# Substitutions in a minibinder against a tetracyclin repressor-like protein

The target is Tetracyclin repressor-like C-terminal domain-containing protein, from the Terrabacteria group.

Target sequence: MLEFSTRLCVSLLTDAFDQFRPMLAALPLRDAFYYYLTGGVEWSQTLMGLIQFFGRAAYQGDPVLAEKVVRPVANAMRETMREILLAAQARGELRPDLDLEAAARAINAWMIALGDSQLLPYLNTYFQVSDETIPFDRTLSTAIDILVRGLAPDST

Starting minibinder: MKKEEILKELKELIKFLSSMIEYFSDFAKEAAKQNNPEVVEMAEKFLKKLRKAKEELEEMYKKVES

Structure prediction before any mutation:
Amino acid sequence: MLEFSTRLCVSLLTDAFDQFRPMLAALPLRDAFYYYLTGGVEWSQTLMGLIQFFGRAAYQGDPVLAEKVVRPVANAMRETMREILLAAQARGELRPDLDLEAAARAINAWMIALGDSQLLPYLNTYFQVSDETIPFDRTLSTAIDILVRGLAPDST
Amino acid sequence: MKKEEILKELKELIKFLSSMIEYFSDFAKEAAKQNNPEVVEMAEKFLKKLRKAKEELEEMYKKVES
């Protein structure tokens, strides 16, 4: 991938998350998680050569690609998750004792692993989030259920 | 950068924008079904930007191609 194309793709991905962020923040928490994950996966699938390049950069640890390619996109993704949680907090959907910064980072890491399992063929060999016996949608829905229940305030 | 390489990169970017347009079109339709007009307005505003960007890349593709 040429440097021009790489910089433009990084800009397009970060802009997509910047623009999507207020839309996701306006949704109920369950829907926000669903669209956060599925949007990123669907857009990225049309850039499979670029996504495989980014995946190698992220997992192999090349310091130049980490700073110029991975970090800007990852920052936009983490900020989007933070805004989703802030909006949910403002609506009373989150337990009051939640460490919101840590939650955003933990949830974002989980969502990235789920998404990468669909975008990078060898990673699902490791993560095993879907196969011929269990479709990805079932695992995703269950992960979202776990998150929503774990984040919710006590009903009593 | 070679003409062929530029055209290949533009084609990939146009495919990416087309995917985003399709996704946000479906997203806006779903938000409308859920009676969420603020989300619909935001999605339609972004769709206008995406379509304009795609048209500009398609024009650039034609200029480089010729």

All structures and binding effects here are computed, not measured, and may be mistaken.

## V39->Y

With V39->Y in the binder's second helix, predicted affinity falls far below that of the starting design, which remains the running best. The valine only grazes target M23, A26 and L27, and the tyrosine variant cannot be placed reliably on the target. A large ring may not fit in this space.

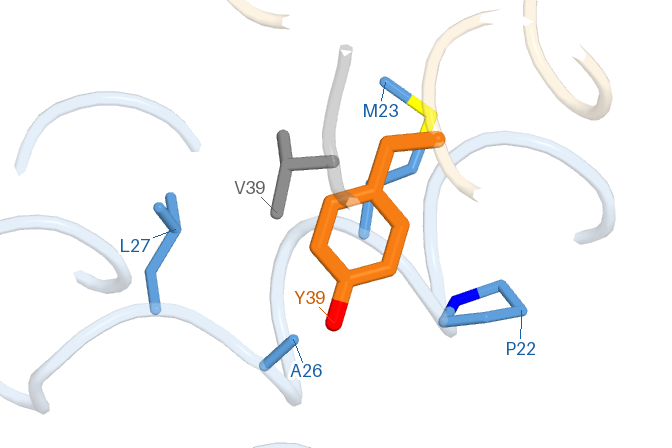
V39->Y near target P22, M23, A26 and L27, with the old side chain in gray, the new one in orange and target residues in blue. Here and below, any dashes link polar atoms that lie close in one sampled model; some don't hold up in repeat predictions, and the text doesn't count them.

## E5->F

E5->F, early in the first helix, leaves predicted binding essentially unchanged. The glutamate has no lasting contact, while the phenylalanine rests against target M1. Touching a probably mobile chain end seems to add little, and the substitution is dropped.

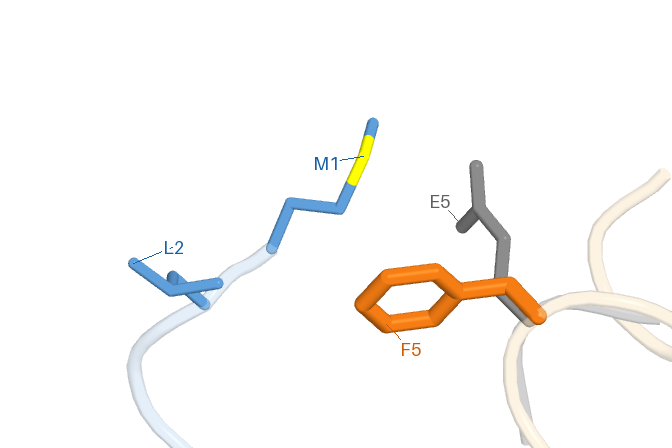
E5->F beside target M1 and L2.

## F16->R

F16->R in the first helix is expected to reduce affinity greatly. The phenylalanine sits among target L12, L13, W43 and L47, whereas arginine gives no dependable complex. The likely cost is burying a charge in a hydrophobic patch.

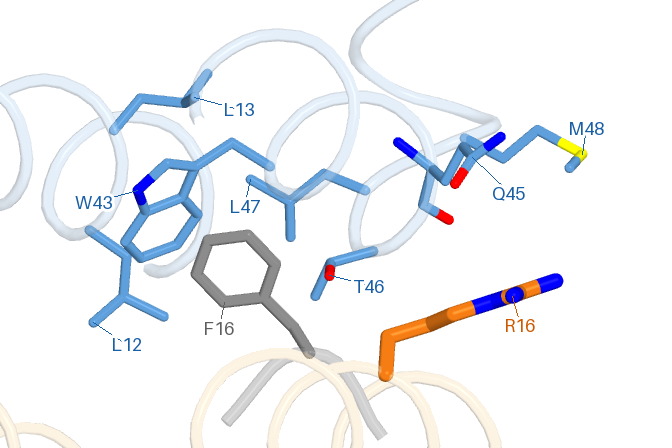
F16->R with target L12, L13, W43 and L47.

## Y23->I

After Y23->I, computed binding goes down sharply. This first-helix tyrosine lies against target F20, T38, G39, E42 and W43, hydrogen bonding to T38 and the backbone of Y35 and G39. No convincing bound structure emerges with isoleucine, which is probably too short to replace the ring.

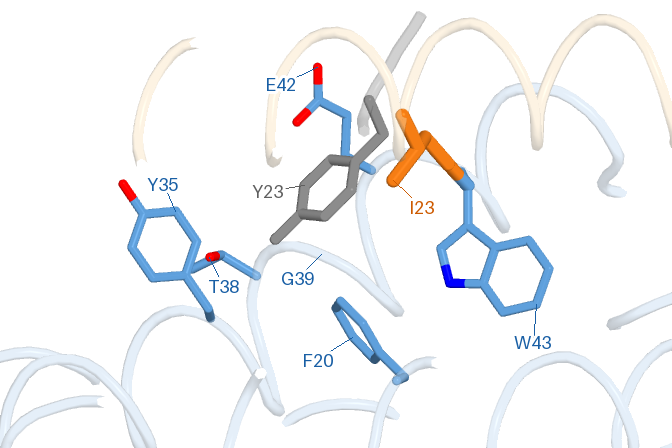
Y23->I among target F20, Y35, T38, G39, E42 and W43.

## M1->H + F24->E + V39->Y

Predicted affinity is much lower with M1->H + F24->E + V39->Y, and the binder's placement becomes uncertain. Binder M1 has no stable contact to lose, but F24, on the first helix, meets target F20, M23 and W43, unlikely partners for a carboxylate. Since V39->Y is already damaging alone, the glutamate's share is unknown.

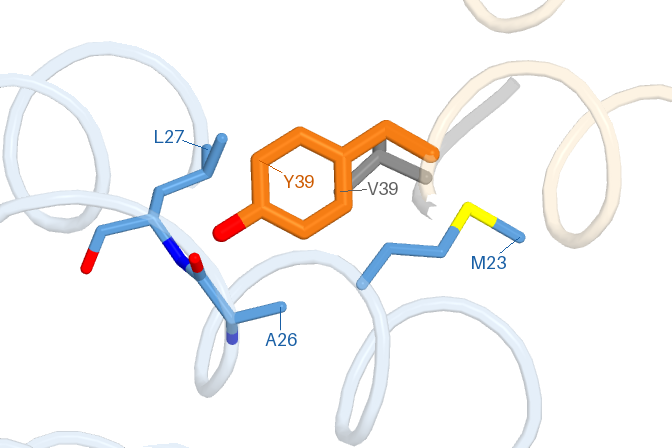
V39->Y near target M23, A26 and L27, with the variant overlaid on the earlier design's pose.

## E9->L + E30->I + F46->L

E9->L + E30->I + F46->L strongly reduces predicted binding, leaving no trustworthy complex. In the running best, binder E9 hydrogen bonds to target S5, binder E30 brushes target Y35, and binder F46 reaches from the second helix to target Q19 and M23. Losing either the hydrogen bond or the ring could matter.

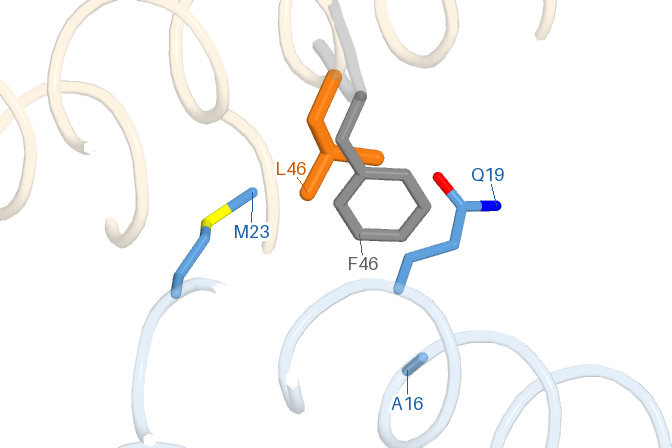
F46->L beside target A16, Q19 and M23.

## Y23->N + F46->V

With Y23->N + F46->V, predicted affinity falls steeply and no bound arrangement is well defined. The binder gives up the ring that meets target F20 and W43, along with the one that meets Q19 and M23. The smaller replacements probably leave gaps, although their effects cannot be separated.

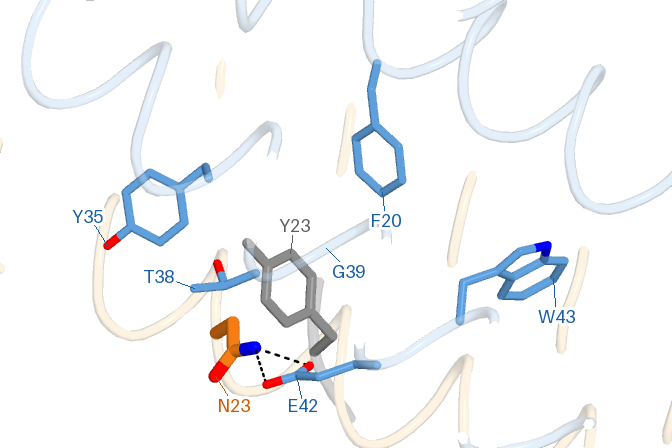
Y23->N among target F20, Y35, T38, G39, E42 and W43.

## S19->H

S19->H leaves computed binding about where it is. Serine and histidine both lean on target T46 from the first helix, suggesting room for a larger side chain but no reward for this one. The starting design is still the running best.

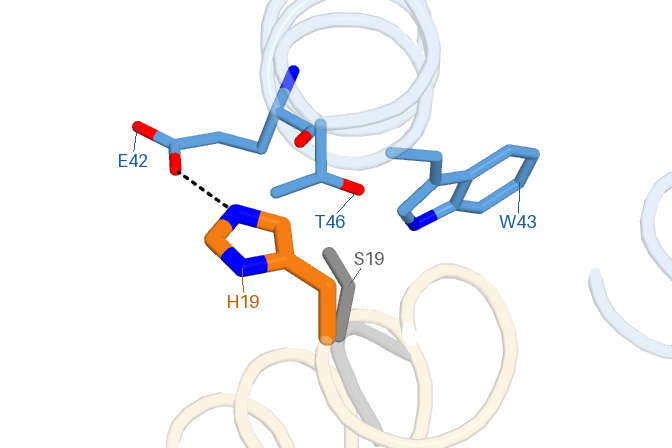
S19->H near target E42, W43 and T46.

## M1->N + F24->L

M1->N + F24->L gives a far lower predicted affinity. Neither residue at binder position 1 engages the target steadily. Binder L24 still reaches target F20 but loses M23 and W43, which makes the missing ring the likelier cause. Elsewhere, binder V39 settles against target L27, while binder E9 stops packing against target S5.

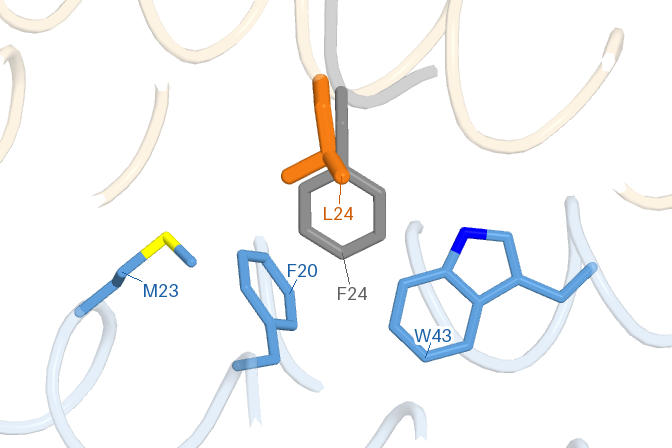
F24->L with target F20, M23 and W43.

## E12->H + F24->L + F46->S

For E12->H + F24->L + F46->S, computed binding goes down heavily, with no reliable structure to inspect. Binder E12 only skims target T46 and L47, whereas both phenylalanines help cover target M23. Stripping that nonpolar cover is a plausible explanation, but no substitution is isolated here.

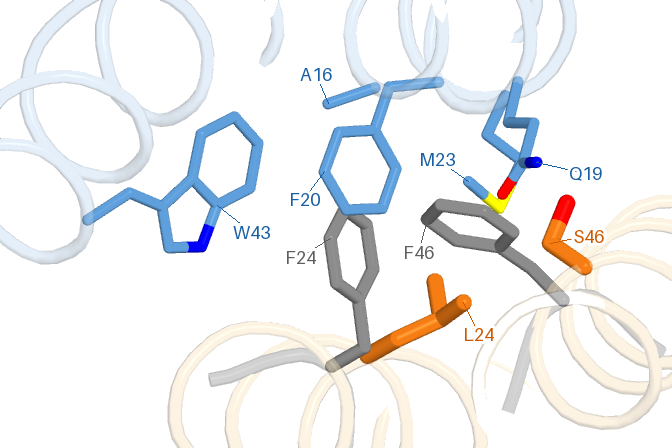
F46->S and F24->L around target A16, Q19, F20, M23 and W43.

## F16->L

With F16->L, predicted affinity rises. Leucine keeps the contacts with target L12, W43 and L47 and gives up target L13. Meanwhile, binder M20 gains target L12 and L13, and binder L13 gains target C9.

Unlike the earlier arginine, leucine preserves the site's hydrophobic character, and its smaller size may let neighboring side chains settle closer. This variant becomes the running best.

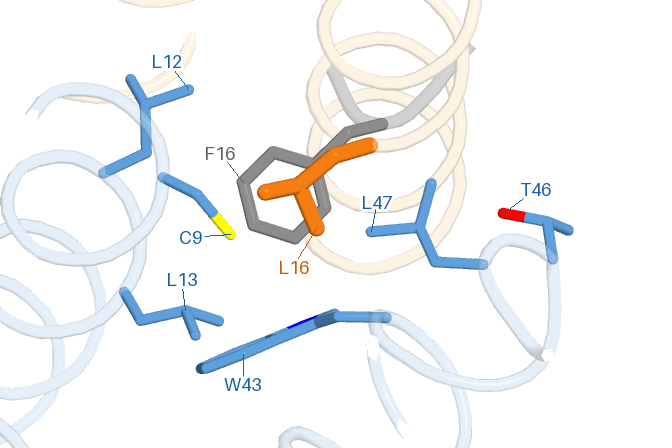
F16->L among target C9, L12, L13, W43, T46 and L47.

## E12->I + E30->W

E12->I + E30->W, both in the first helix, is expected to enhance affinity. Binder E12 rests on target L47 in the running best, while isoleucine makes only glancing contact with target S5, C9 and L47. At binder position 30, a glutamate that hardly reaches target Y35 becomes a tryptophan lying against target L27, D31 and Y35. Binder L16 also picks up target C9.

The broad indole plausibly extends the buried surface, but neither substitution is tested alone. Both join L16 in the running best.

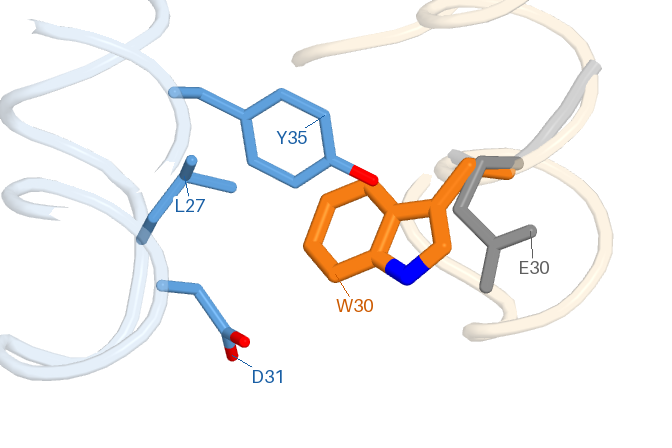
E30->W beside target L27, D31 and Y35.

## L13->P + Y23->F + F46->Y

Predicted binding is improved by L13->P + Y23->F + F46->Y. Binder Y46 retains the phenylalanine's current contacts with target A16 and Q19 and adds hydrogen bonds to target D15 and the A16 backbone. Binder F23 loses the tyrosine's hydrogen bonds and its packing with target T38 and E42, but nestles against target F20, Y35, G39 and W43. Set beside the isoleucine and asparagine variants, this suggests that the ring matters more there than the hydroxyl.

Binder P13 touches target L8 and C9, just as leucine does. Proline usually strains a helix, and the contacts do not explain why it is tolerated. Binder E9 also gains target L2, and binder L57 gains target L8. All three substitutions enter the running best, with their individual contributions unknown.

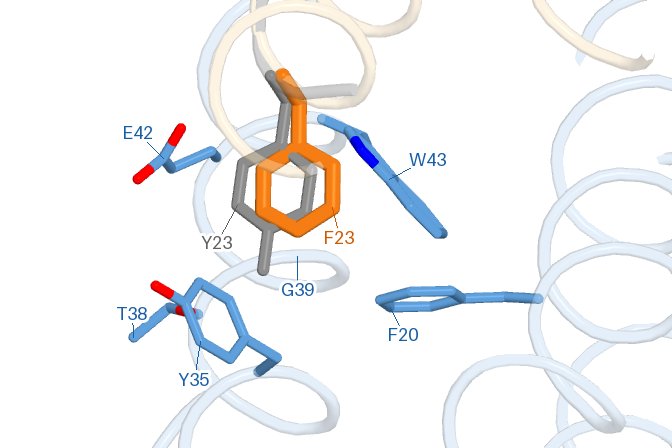
Y23->F among target F20, Y35, T38, G39, E42 and W43.

## P13->F + F27->Y + A43->V

With P13->F + F27->Y + A43->V, predicted affinity falls far below the running best, and the bound geometry is unresolved. Each substitution adds bulk to the binder: at P13 beside target L8 and C9, at F27 among target F20, M23, L27 and Y35, and at second-helix A43, just within reach of target M23. Crowding or a buried hydroxyl could be responsible.

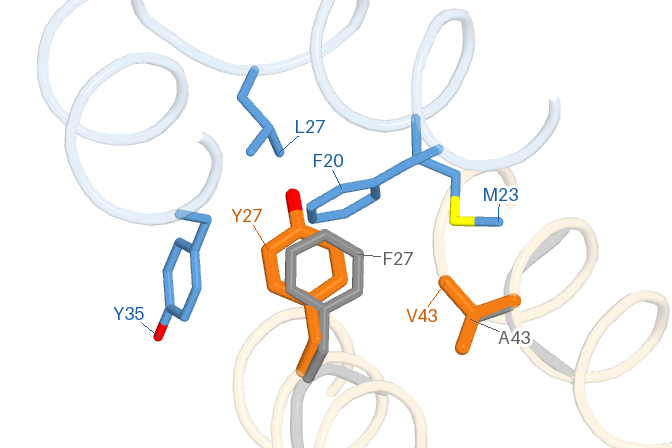
F27->Y and A43->V near target F20, M23, L27 and Y35, superimposed on the earlier design's pose.

## E9->L + F24->Y

E9->L + F24->Y lowers predicted affinity. Binder E9 contacts target L2 and F4 and hydrogen bonds to the side chain and backbone of S5. Leucine instead touches target M1, L2 and S5, bonding to S5 only through its own backbone. Binder Y24 keeps the ring's contacts and adds a hydrogen bond to the backbone of target A16, while binder I6 and F23 gain target M1 and E42, respectively.

The added contacts may not repay the loss of the glutamate's bonds or the cost of burying a hydroxyl. Neither substitution is kept.

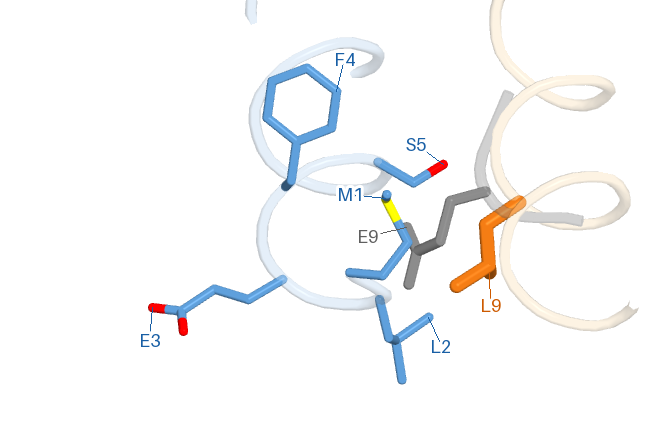
E9->L beside target M1, L2, E3, F4 and S5.

## L17->N + F27->K + V39->I

After L17->N + F27->K + V39->I, predicted binding is greatly reduced and no credible complex forms. Binder L17 normally covers target L12, binder F27 fills the patch around target F20 and Y35, and binder V39 sits at the fringe. Putting an amide and a charge against nonpolar surfaces is the probable problem.

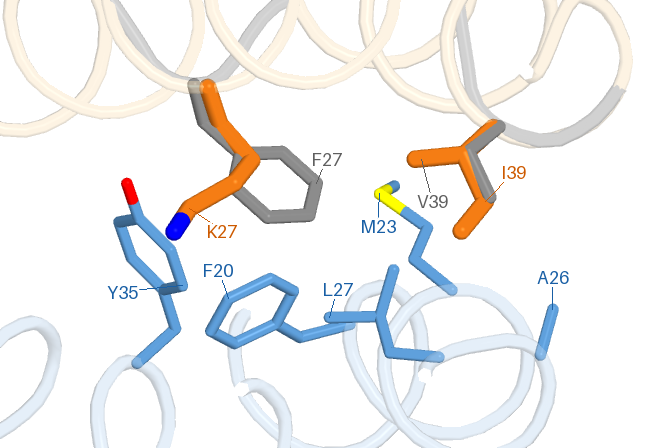
F27->K and V39->I near target F20, M23, A26, L27 and Y35, overlaid on the earlier design's pose.

## L16->M + F27->V

Computed binding goes down a long way with L16->M + F27->V, and the new contacts cannot be assigned. Binder L16 now fits among target C9, L12, L13, W43 and L47, where flexible methionine may pack less well. Valine probably cannot span the surface from target F20 to Y35 as binder F27 does. Either or both could contribute.

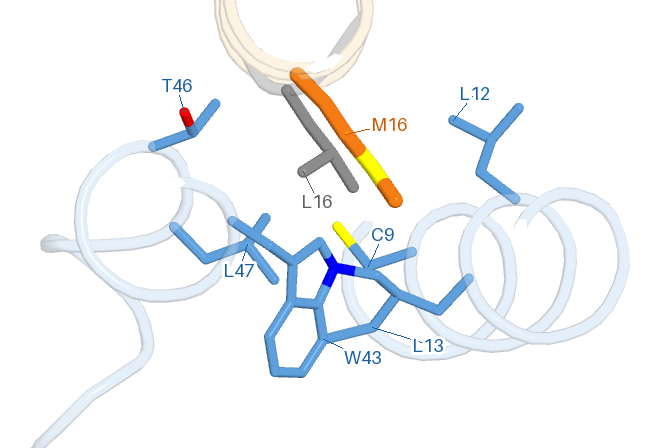
L16->M among target C9, L12, L13, W43, T46 and L47.

## E9->R + L16->M + K49->E

E9->R + L16->M + K49->E is expected to reduce affinity severely, so the running best stands. The variant, which has no clear binding mode, reverses charges beside target S5 and at second-helix K49, which lightly touches target Q19. L16->M is shared with the previous variant, making it a suspect, but it is never tested alone.

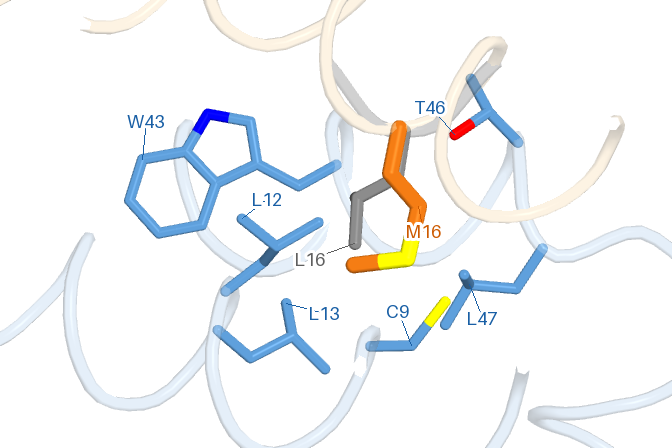
L16->M near target C9, L12, L13, W43, T46 and L47, superimposed on the earlier design's pose.

## The final design and what the target favors

The overall best carries E12->I + L13->P + F16->L + Y23->F + E30->W + F46->Y. Its predicted affinity is far higher than the starting design's, and its interface is modelled with confidence.

Final sequence: MKKEEILKELKIPIKLLSSMIEFFSDFAKWAAKQNNPEVVEMAEKYLKKLRKAKEELEEMYKKVES

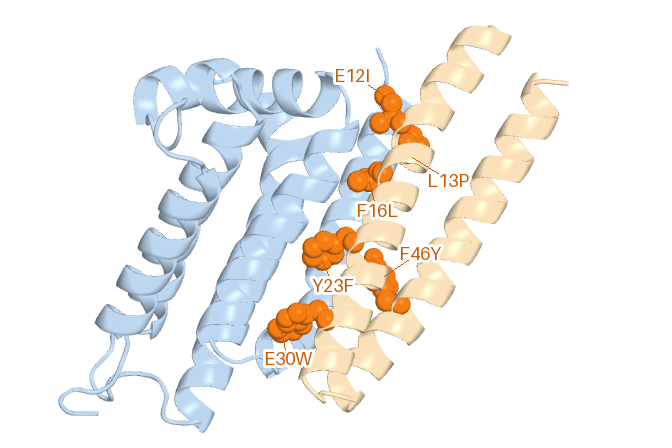
The final complex, with the target in pale blue, the binder in pale orange and side chains that differ from the start as orange spheres.

The predictions favor a hydrophobic face along the binder's first helix. Binder L16 and M20 cover the patch around target L12, L13 and W43, and leucine at 16 is the only improvement shown in isolation. Binder positions 23, 24 and 27 appear to need aromatic rings around target F20, with phenylalanine serving at each.

Around that core, the favored binder has W30 against target L27, D31 and Y35, M42 against target P22 and M23, and hydrogen bonds from E9 to target S5 and from Y46 to target D15. Support for binder W30 and Y46, like that for I12 and P13, comes only from combined substitutions, so the proline in particular is no general recipe.

The predictions argue against arginine at binder position 16, a bulky ring at 39, and smaller or charged replacements for the core aromatics. An extra contact at the target's N-terminus brings no evident gain, and keeping the nonpolar core closely filled appears to matter most.